# Shaping a minibinder against prefoldin subunit beta

The target is prefoldin subunit beta from unclassified Candidatus Micrarchaeota.

Target sequence: MAEQQLTEGQKKDLGDYQSLQQQMQMLMMQKQQLAVAQAENKAAVEAVEKAEGKVYRFAGSVLVEKDKTALKEELANEAETLELRAKVIDKQEKQARERLAALVKKLETEFGGAKGE

Starting minibinder: MKIINITFNALESKHETVIELVEIIQKHFKDNVKISKKAGGESGDVGLYSYEISISFKSSKDPEKALVELLSKNAKKFSKAFGYITINQ

Predicted starting complex, target first:
């Protein structure tokens, strides 16, 4: 291991560690946003089932009246899409954690050798 | 006198936008309405709450239509805070 200054290999590995930590933060944010979307979808399904009046959707800069039968189908399709996205995010998180663990071991070897592991 | 209820869900972080909704309705209809806001339970442990806005109109020929037109005019402001709303009489 380098004594006082980082080698090119050590600089690369620390940079990779930093990039991977940023990826983990992004995945955590995406996971939180997905949890919100799933809760909103579930709440909308319950609201449509209980609605006695008209149901509307804000669609960008317009308010659109929704047919209840069509809306139930739309919400069900959205729920399925959200579940698939949740599986993808879980897989990406698992892979990122595995890469982070491997990189941590590599860094410990690179720096631990200098300290007399 | 007619009572119209608007129900929707919104994140706690969008609380200010819920207040703005009430203010826009009050400002537009002035003394013709009385408005109350009721917050319900949380959904999904993500800070998503249900809301019910009750609007009592003193006199109006078609208060639901007037309300929908007002909400449509302001839809851009609300579309990032609310997804679906239900309007009942």
């Amino acid at each position: 291991m380098a004594e006082q200054q980082l080698t090119e290999g050590q600089k690369k590995d620390l940079g990779d560690y930093q990039s991977l930590q940023q990826q983990m933060q992004m995945l955590m944010m995406q996971k939180q946003q997905l949890a919100v979307a799933q809760a909103e979808n579930k709440a909308a399904v319950e609201a449509v089932e209980k609605a006695e009046g008209k149901v509307y959707r804000f669609a960008g800069s317009v308010l659109v009246e929704k047919d209840k039968t069509a809306l139930k189908e739309e919400l069900a399709n959205e729920a399925e899409t959200l579940e698939l996205r949740a599986k993808v995010i879980d897989k990406q998180e698992k892979q990122a954690r595995e890469r982070l663990a491997a990189l941590v071991k590599k860094l410990e070897t690179e720096f631990g050798g200098a300290k007399g592991e | 006198m007619k009572i119209i209820n608007i129900t929707f869900n919104a994140l706690e972080s969008k609380h200010e936008t819920v207040i703005e909704l009430v203010e826009i309705i009050q400002k537009h209809f002035k003394d013709n309405v009385k408005i109350s806001k009721k917050a319900g339970g949380e959904s999904g442990d993500v800070g998503l709450y249900s809301y019910e806005i009750s609007i009592s109109f003193k006199s109006s020929k078609d208060p639901e239509k007037a309300l929908v037109e007002l909400l449509s005019k302001n839809a851009k402001k609300f579309s990032k805070a609310f997804g679906y709303i239900t309007i009942n009489q």

All structures and binding effects here are predictions from evaluating computer-generated interfaces, not measurements.

## The face toward the target helix

Bearing L11A, G44A, L48K and L71M, the first mutant is predicted to bind far less strongly than the starting design. Originally, binder L11 and L48 cover target helix residues V36, A39 and E40, binder G44 grazes A39, and binder L71 meets target L63. The mutant cannot be placed reliably. Lost hydrophobic cover is a plausible cause, but no edit is isolated.

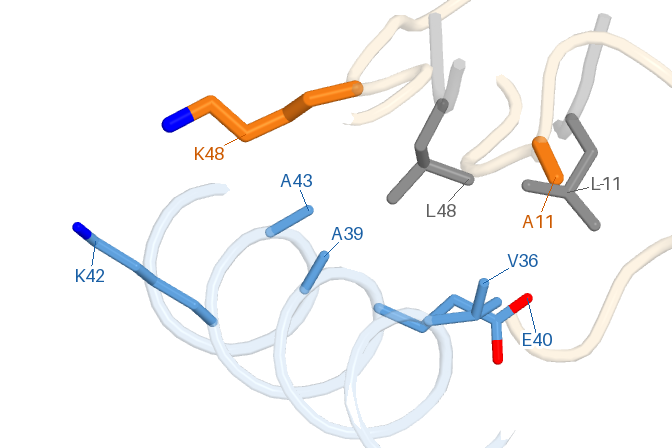
L48K and L11A, overlaid on the earlier pose near target V36, A39 and E40, with old side chains gray, new ones orange and target residues blue. Dashes in these pictures mark polar contacts in a single prediction; a bond that most other predictions lack is treated as absent in the text.

## The loop before strand 4 and the neighboring helix

For F82W, the prediction is reduced binding. Both phenylalanine and tryptophan at this binder loop position rest against target F58. The larger ring finds no new partner, and the contacts do not explain the loss.

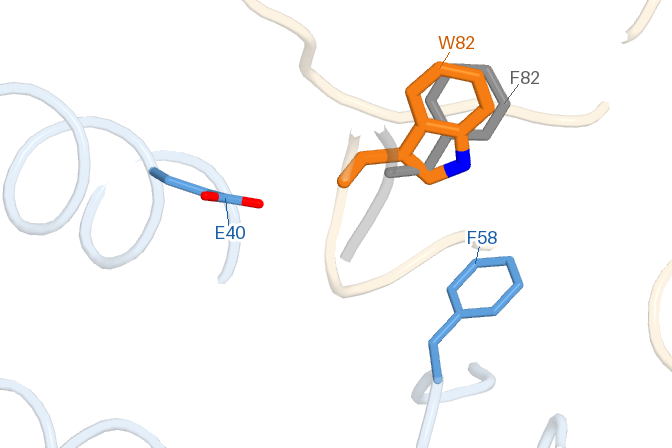
F82W beside target E40 and F58.

Y84I seems to help predicted binding and becomes the running best. The binder's tyrosine touches target A44, R57, L71 and L75 and hydrogen-bonds to R57. Isoleucine keeps R57, L71 and L75 but gives up A44 and the hydrogen bond, while binder S79 loses its packing against target G60. A compact aliphatic side chain may suit this largely nonpolar patch better than a long ring with a polar tip.

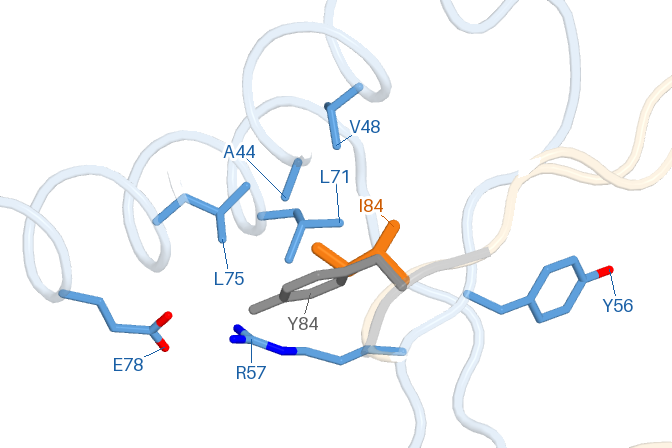
Y84I among target A44, R57, L71 and L75.

E64D against the running best is a predicted near tie and is not kept. Binder E64, in helix 2, hydrogen-bonds to target Y56. The shorter aspartate makes no lasting contact, while binder S79 regains target G60. The bond to Y56 appears dispensable.

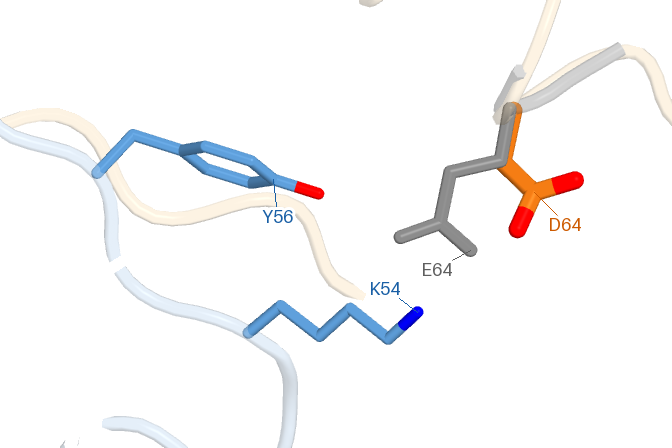
E64D near target K54 and Y56.

Bearing F82W, now alongside I84, the binder is again predicted to bind less strongly. Tryptophan still lies against target F58, and binder E64 gains a salt bridge to target K54. The contacts again leave the loss unexplained, but the repeat suggests that this site accommodates tryptophan poorly.

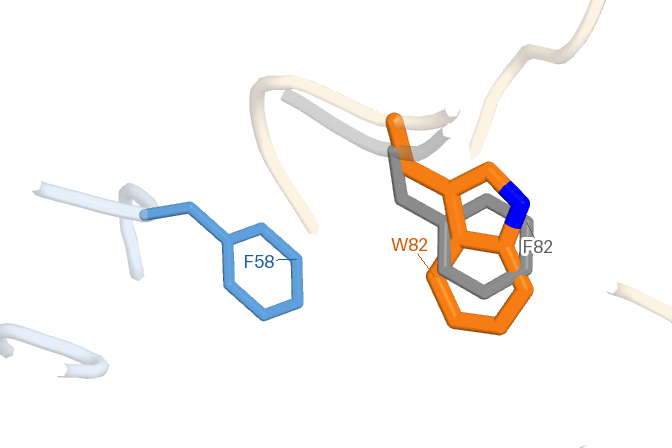
F82W next to target F58.

For L11M, L48V, E64Y and I84M together, the prediction is sharply reduced binding. Binder M11 retains target V36, and Y64 still hydrogen-bonds to target Y56. Binder V48 keeps target A39 but loses E40, while M84 trades target R57 and L75 for A44 and V48. Similar chemistry evidently does not guarantee the same fit, though no single edit can be blamed.

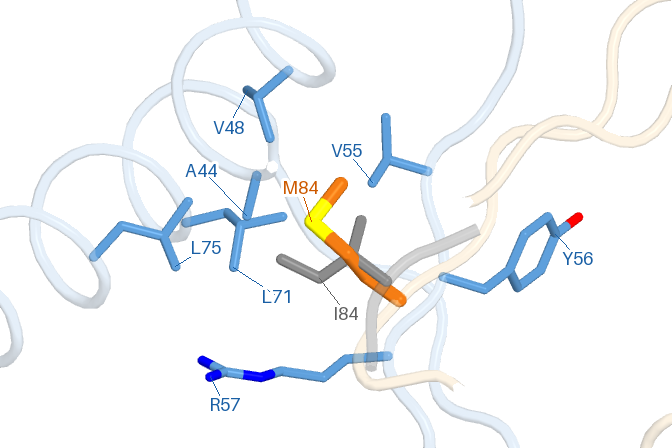
I84M among target A44, V48, R57, L71 and L75.

The combination L48I, K76D, F82N and T86E seems to hurt predicted binding badly. Binder residue 48 shifts from target A39 and E40 to A43, D76 loses target S61, and N82 abandons target F58. Binder E86 gains hydrogen bonds to the backbone of target E52 and G53, but S79 loses its bond to target G60. The scattered losses may outweigh the new polar contacts.

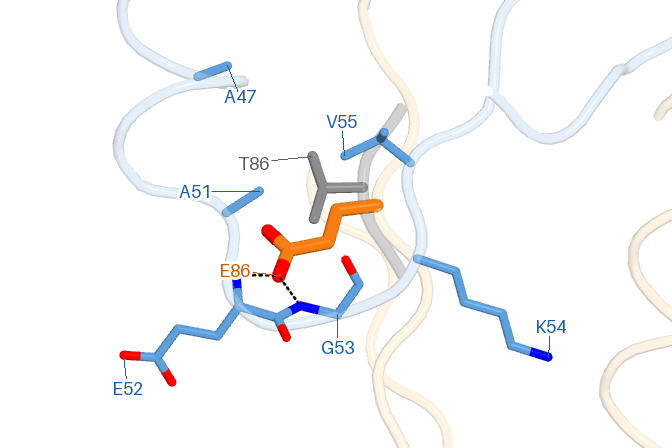
T86E beside target A51, E52, G53 and V55.

## The paired strands

Comparing the K76R, F82L, I85E and I87V mutant with the running best gives a large predicted advantage to the running best. Before the edits, binder K76 touches target S61 and F82 touches F58. Binder I85 and I87 pair through their backbones with target Y56 and K54, and their side chains cover Y56 and L63. The mutant has no dependable binding geometry. A charge at position 85 could be costly to bury, although that edit is not tested alone.

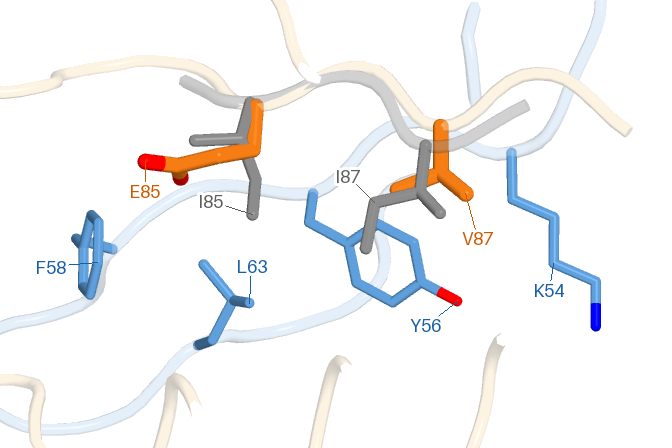
I85E and I87V near target K54, Y56, F58 and L63.

Bearing N9H, G83F, I84N and N88S, the binder is expected to bind much less strongly. Binder H9 retains target A43, and residue 88 remains marginal. F83 meets target E40 in place of glycine's backbone bond with F58. Binder N84 leaves target R57, L71 and L75 for A44 and the E40 backbone, and I85 loses its packing against target Y56. Together these changes suggest a displaced binder loop.

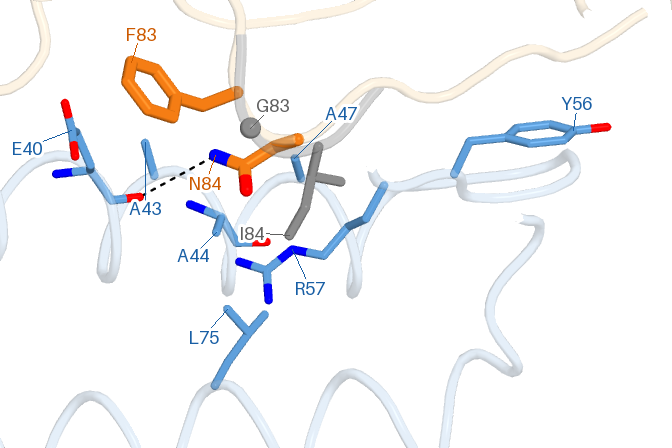
I84N and G83F near target E40, A44, R57 and L75.

## Helix 2 and the edges of the interface

For A75I, the prediction is weaker binding. The binder's alanine, in helix 2, sits against target F58, S61 and V62. Isoleucine keeps these and adds L63, but binder S79 loses its hydrogen bond to the target G60 backbone. The branched side chain may crowd a spot where alanine lets the helix approach closely.

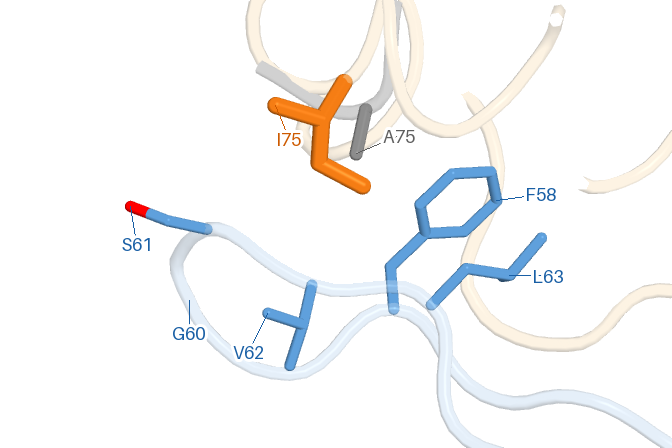
A75I against target F58, S61, V62 and L63.

S43G seems to matter little for predicted binding and is not retained. The serine, in a binder loop, only brushes target A39 and A43. Glycine makes no persistent contact, while binder V46 picks up target A39. This fits a position at the margin of the interface.

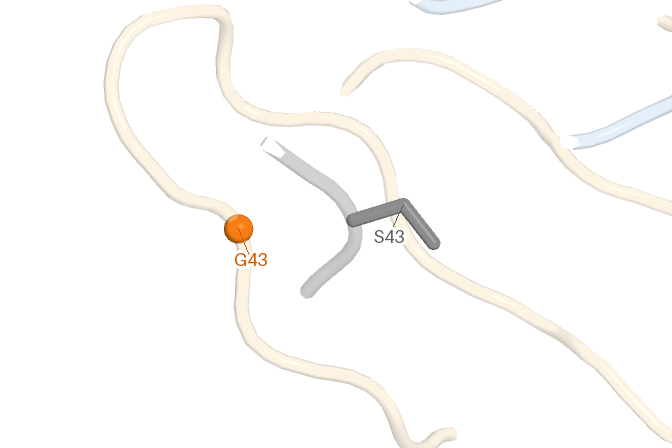
S43G, with the old binder overlaid on the new pose and no target residue near enough to draw.

Between I87Y and the running best, the predicted advantage goes to the running best. Tyrosine preserves the backbone pairing with target K54 and the contact with Y56, and adds a backbone bond to G53. However, binder I85 loses its side-chain contacts with target Y56 and L63. The larger ring may disturb its neighbor's fit.

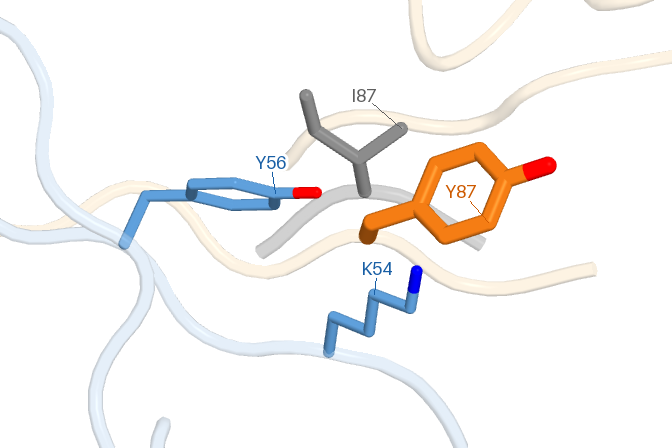
I87Y beside target K54 and Y56.

Bearing K76S, the binder is predicted to bind with essentially unchanged strength, so lysine stays. Either side chain touches target S61, and with serine, binder S79 regains contact with target G60. Neither the length nor the charge of lysine appears necessary.

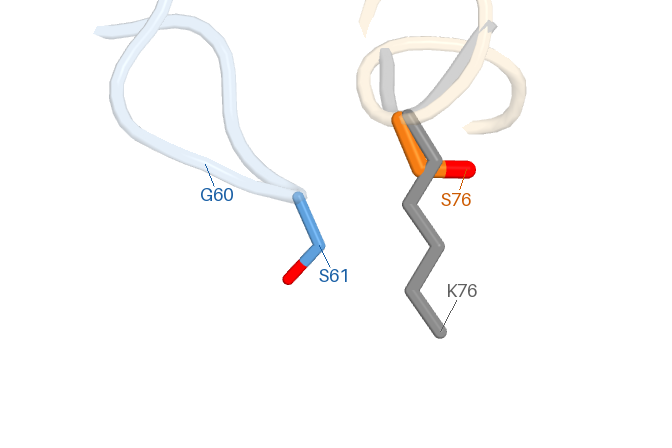
K76S near target G60 and S61.

## Where helix 2 and strand 4 meet the target

For K76F, S79A, I84A and T86P together, the prediction is greatly reduced binding, with no trustworthy placement on the target. In the running best, binder K76 touches target S61, S79 meets F58 and G60, I84 covers R57, L71 and L75, and T86 touches A51 and V55. Alanine at 84 removes hydrophobic bulk, and proline, lacking a backbone NH, may distort strand 4. Their separate effects are unknown.

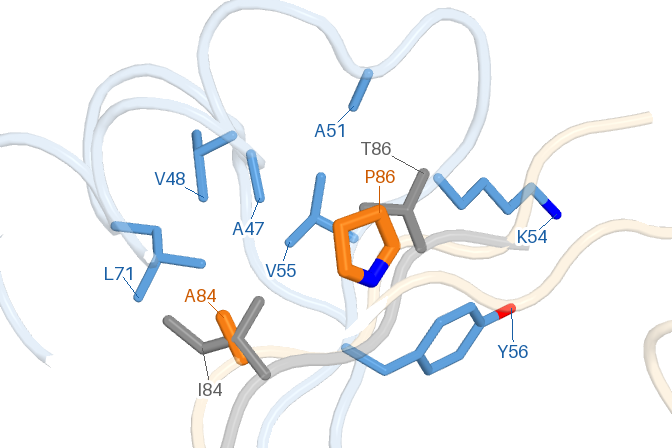
I84A and T86P near target V48, A51, V55 and L71.

The set K14Y, L71F, S79T and T86E seems to help predicted binding, and all are carried into the running best. Binder residue 14 makes no regular target contact before or after. Binder F71 keeps target L63 and also reaches F58, while T79 retains F58 but loses the G60 hydrogen bond. Binder E86 keeps target A51, trades V55 for G53, and hydrogen-bonds to the backbone of E52 and G53.

Elsewhere, binder S72 gains a bond to the target L63 backbone, and binder F82 largely withdraws from F58. Aromatic packing and new hydrogen bonds may both contribute, but none of the edits is isolated. T86E also appears in an earlier mutant that fares badly, so it guarantees nothing by itself.

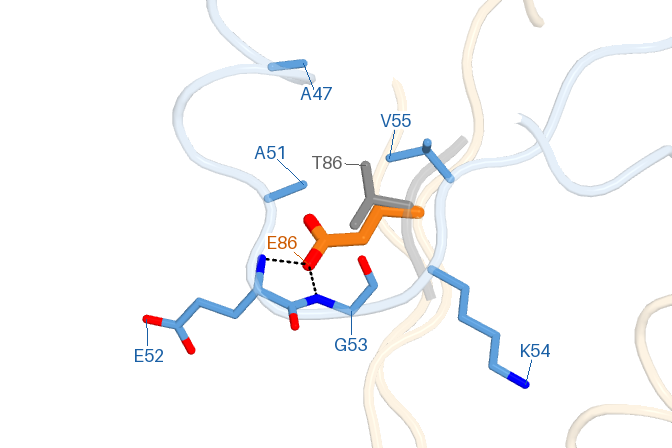
T86E alongside target A51, E52, G53 and K54.

Setting L48T, F82W, G83E and I87V against the running best gives the running best a wide predicted advantage. Binder T48 moves from target E40 to A43, W82 only grazes F58, and V87 preserves the contacts with K54 and Y56. Binder E83 gains a salt bridge to target R57 and a backbone bond to F58. Meanwhile, binder V46 loses target V36 and A39, and F71 loses F58. These hydrophobic losses may outweigh the charge pair.

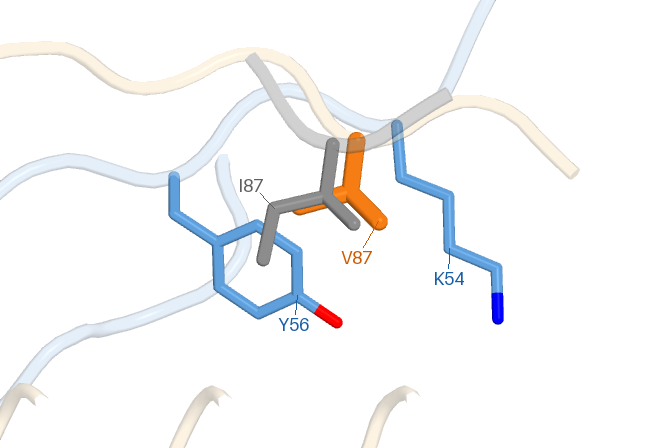
I87V beside target K54 and Y56.

Bearing G83D alone, the binder is predicted to bind about as strongly as before, and glycine stays. The binder's glycine skims target Y56 and R57, whereas aspartate lies against R57 and forms a salt bridge. The cost of shedding water from the charges may cancel their attraction.

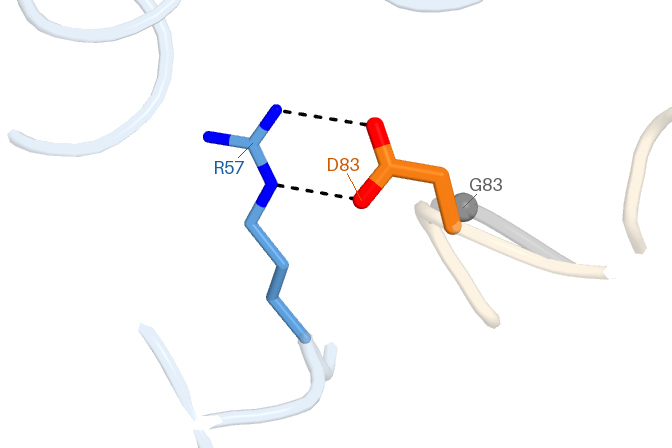
G83D facing target R57.

For L48M, A75F, G83A and I87V together, the prediction is much weaker binding, and no reliable complex emerges. Beforehand, binder L48 touches target E40, A75 fits against F58 and S61, G83 skims Y56 and R57, and I87 meets K54 and Y56. Crowding by F75 would agree with the A75I result, but the other edits may share responsibility.

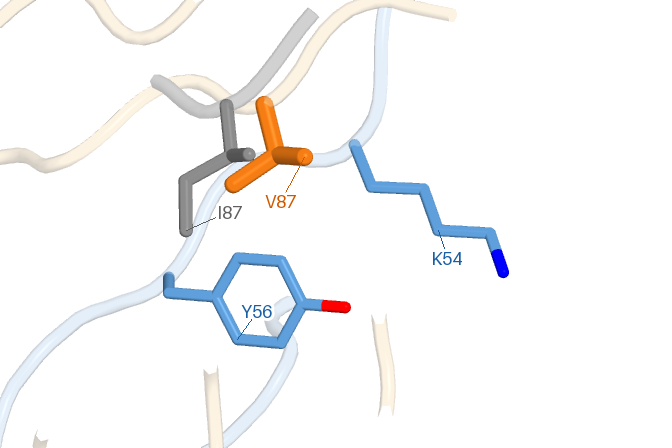
I87V near target K54 and Y56.

## What the target asks of a binder

The best design overall carries K14Y, L71F, S79T, Y84I and T86E. It is predicted to bind far better than the starting design, with a confidently modelled interface.

Final sequence: MKIINITFNALESYHETVIELVEIIQKHFKDNVKISKKAGGESGDVGLYSYEISISFKSSKDPEKALVELFSKNAKKFTKAFGIIEINQ

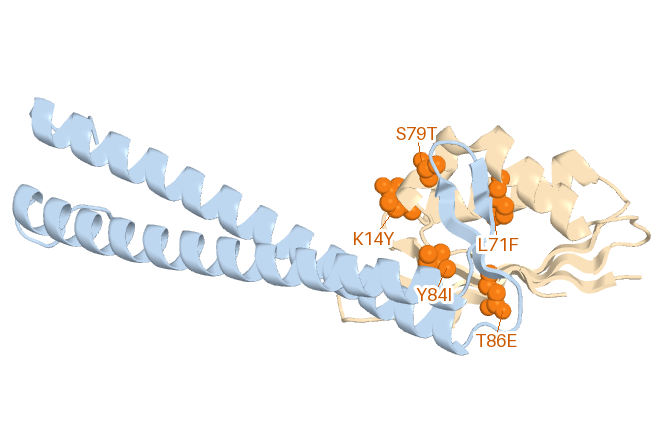
The whole final complex, with the target pale blue, the binder pale orange and side chains that differ from the start as orange spheres.

The predictions favor a binder strand paired with target K54 and Y56, with isoleucines at binder positions 85 and 87 lying over target L63 and Y56. At binder position 84, they favor isoleucine against target V48, V55, R57 and L71, the only improvement traced to a single edit.

Binder helix 2 covers target Y56, F58 and L63 through V68, F71, F78 and T79, with a small alanine at 75 and a hydrogen bond from S72. Binder E86 bonds to the target E52–G53 loop, although support for F71, T79 and E86 comes only as a group. Hydrophobic binder residues L11, V46 and L48 cover the target helix at V36, A39 and E40.

The predictions disfavor extra bulk in the form of isoleucine at binder position 75, tryptophan at 82 or tyrosine at 87. Mutants that put a charge at 85 or proline at 86 also fare poorly, though only in combination with other edits. Binder positions 43, 64, 76 and 83 tolerate the single edits tried, and a salt bridge to target R57 brings no clear predicted gain.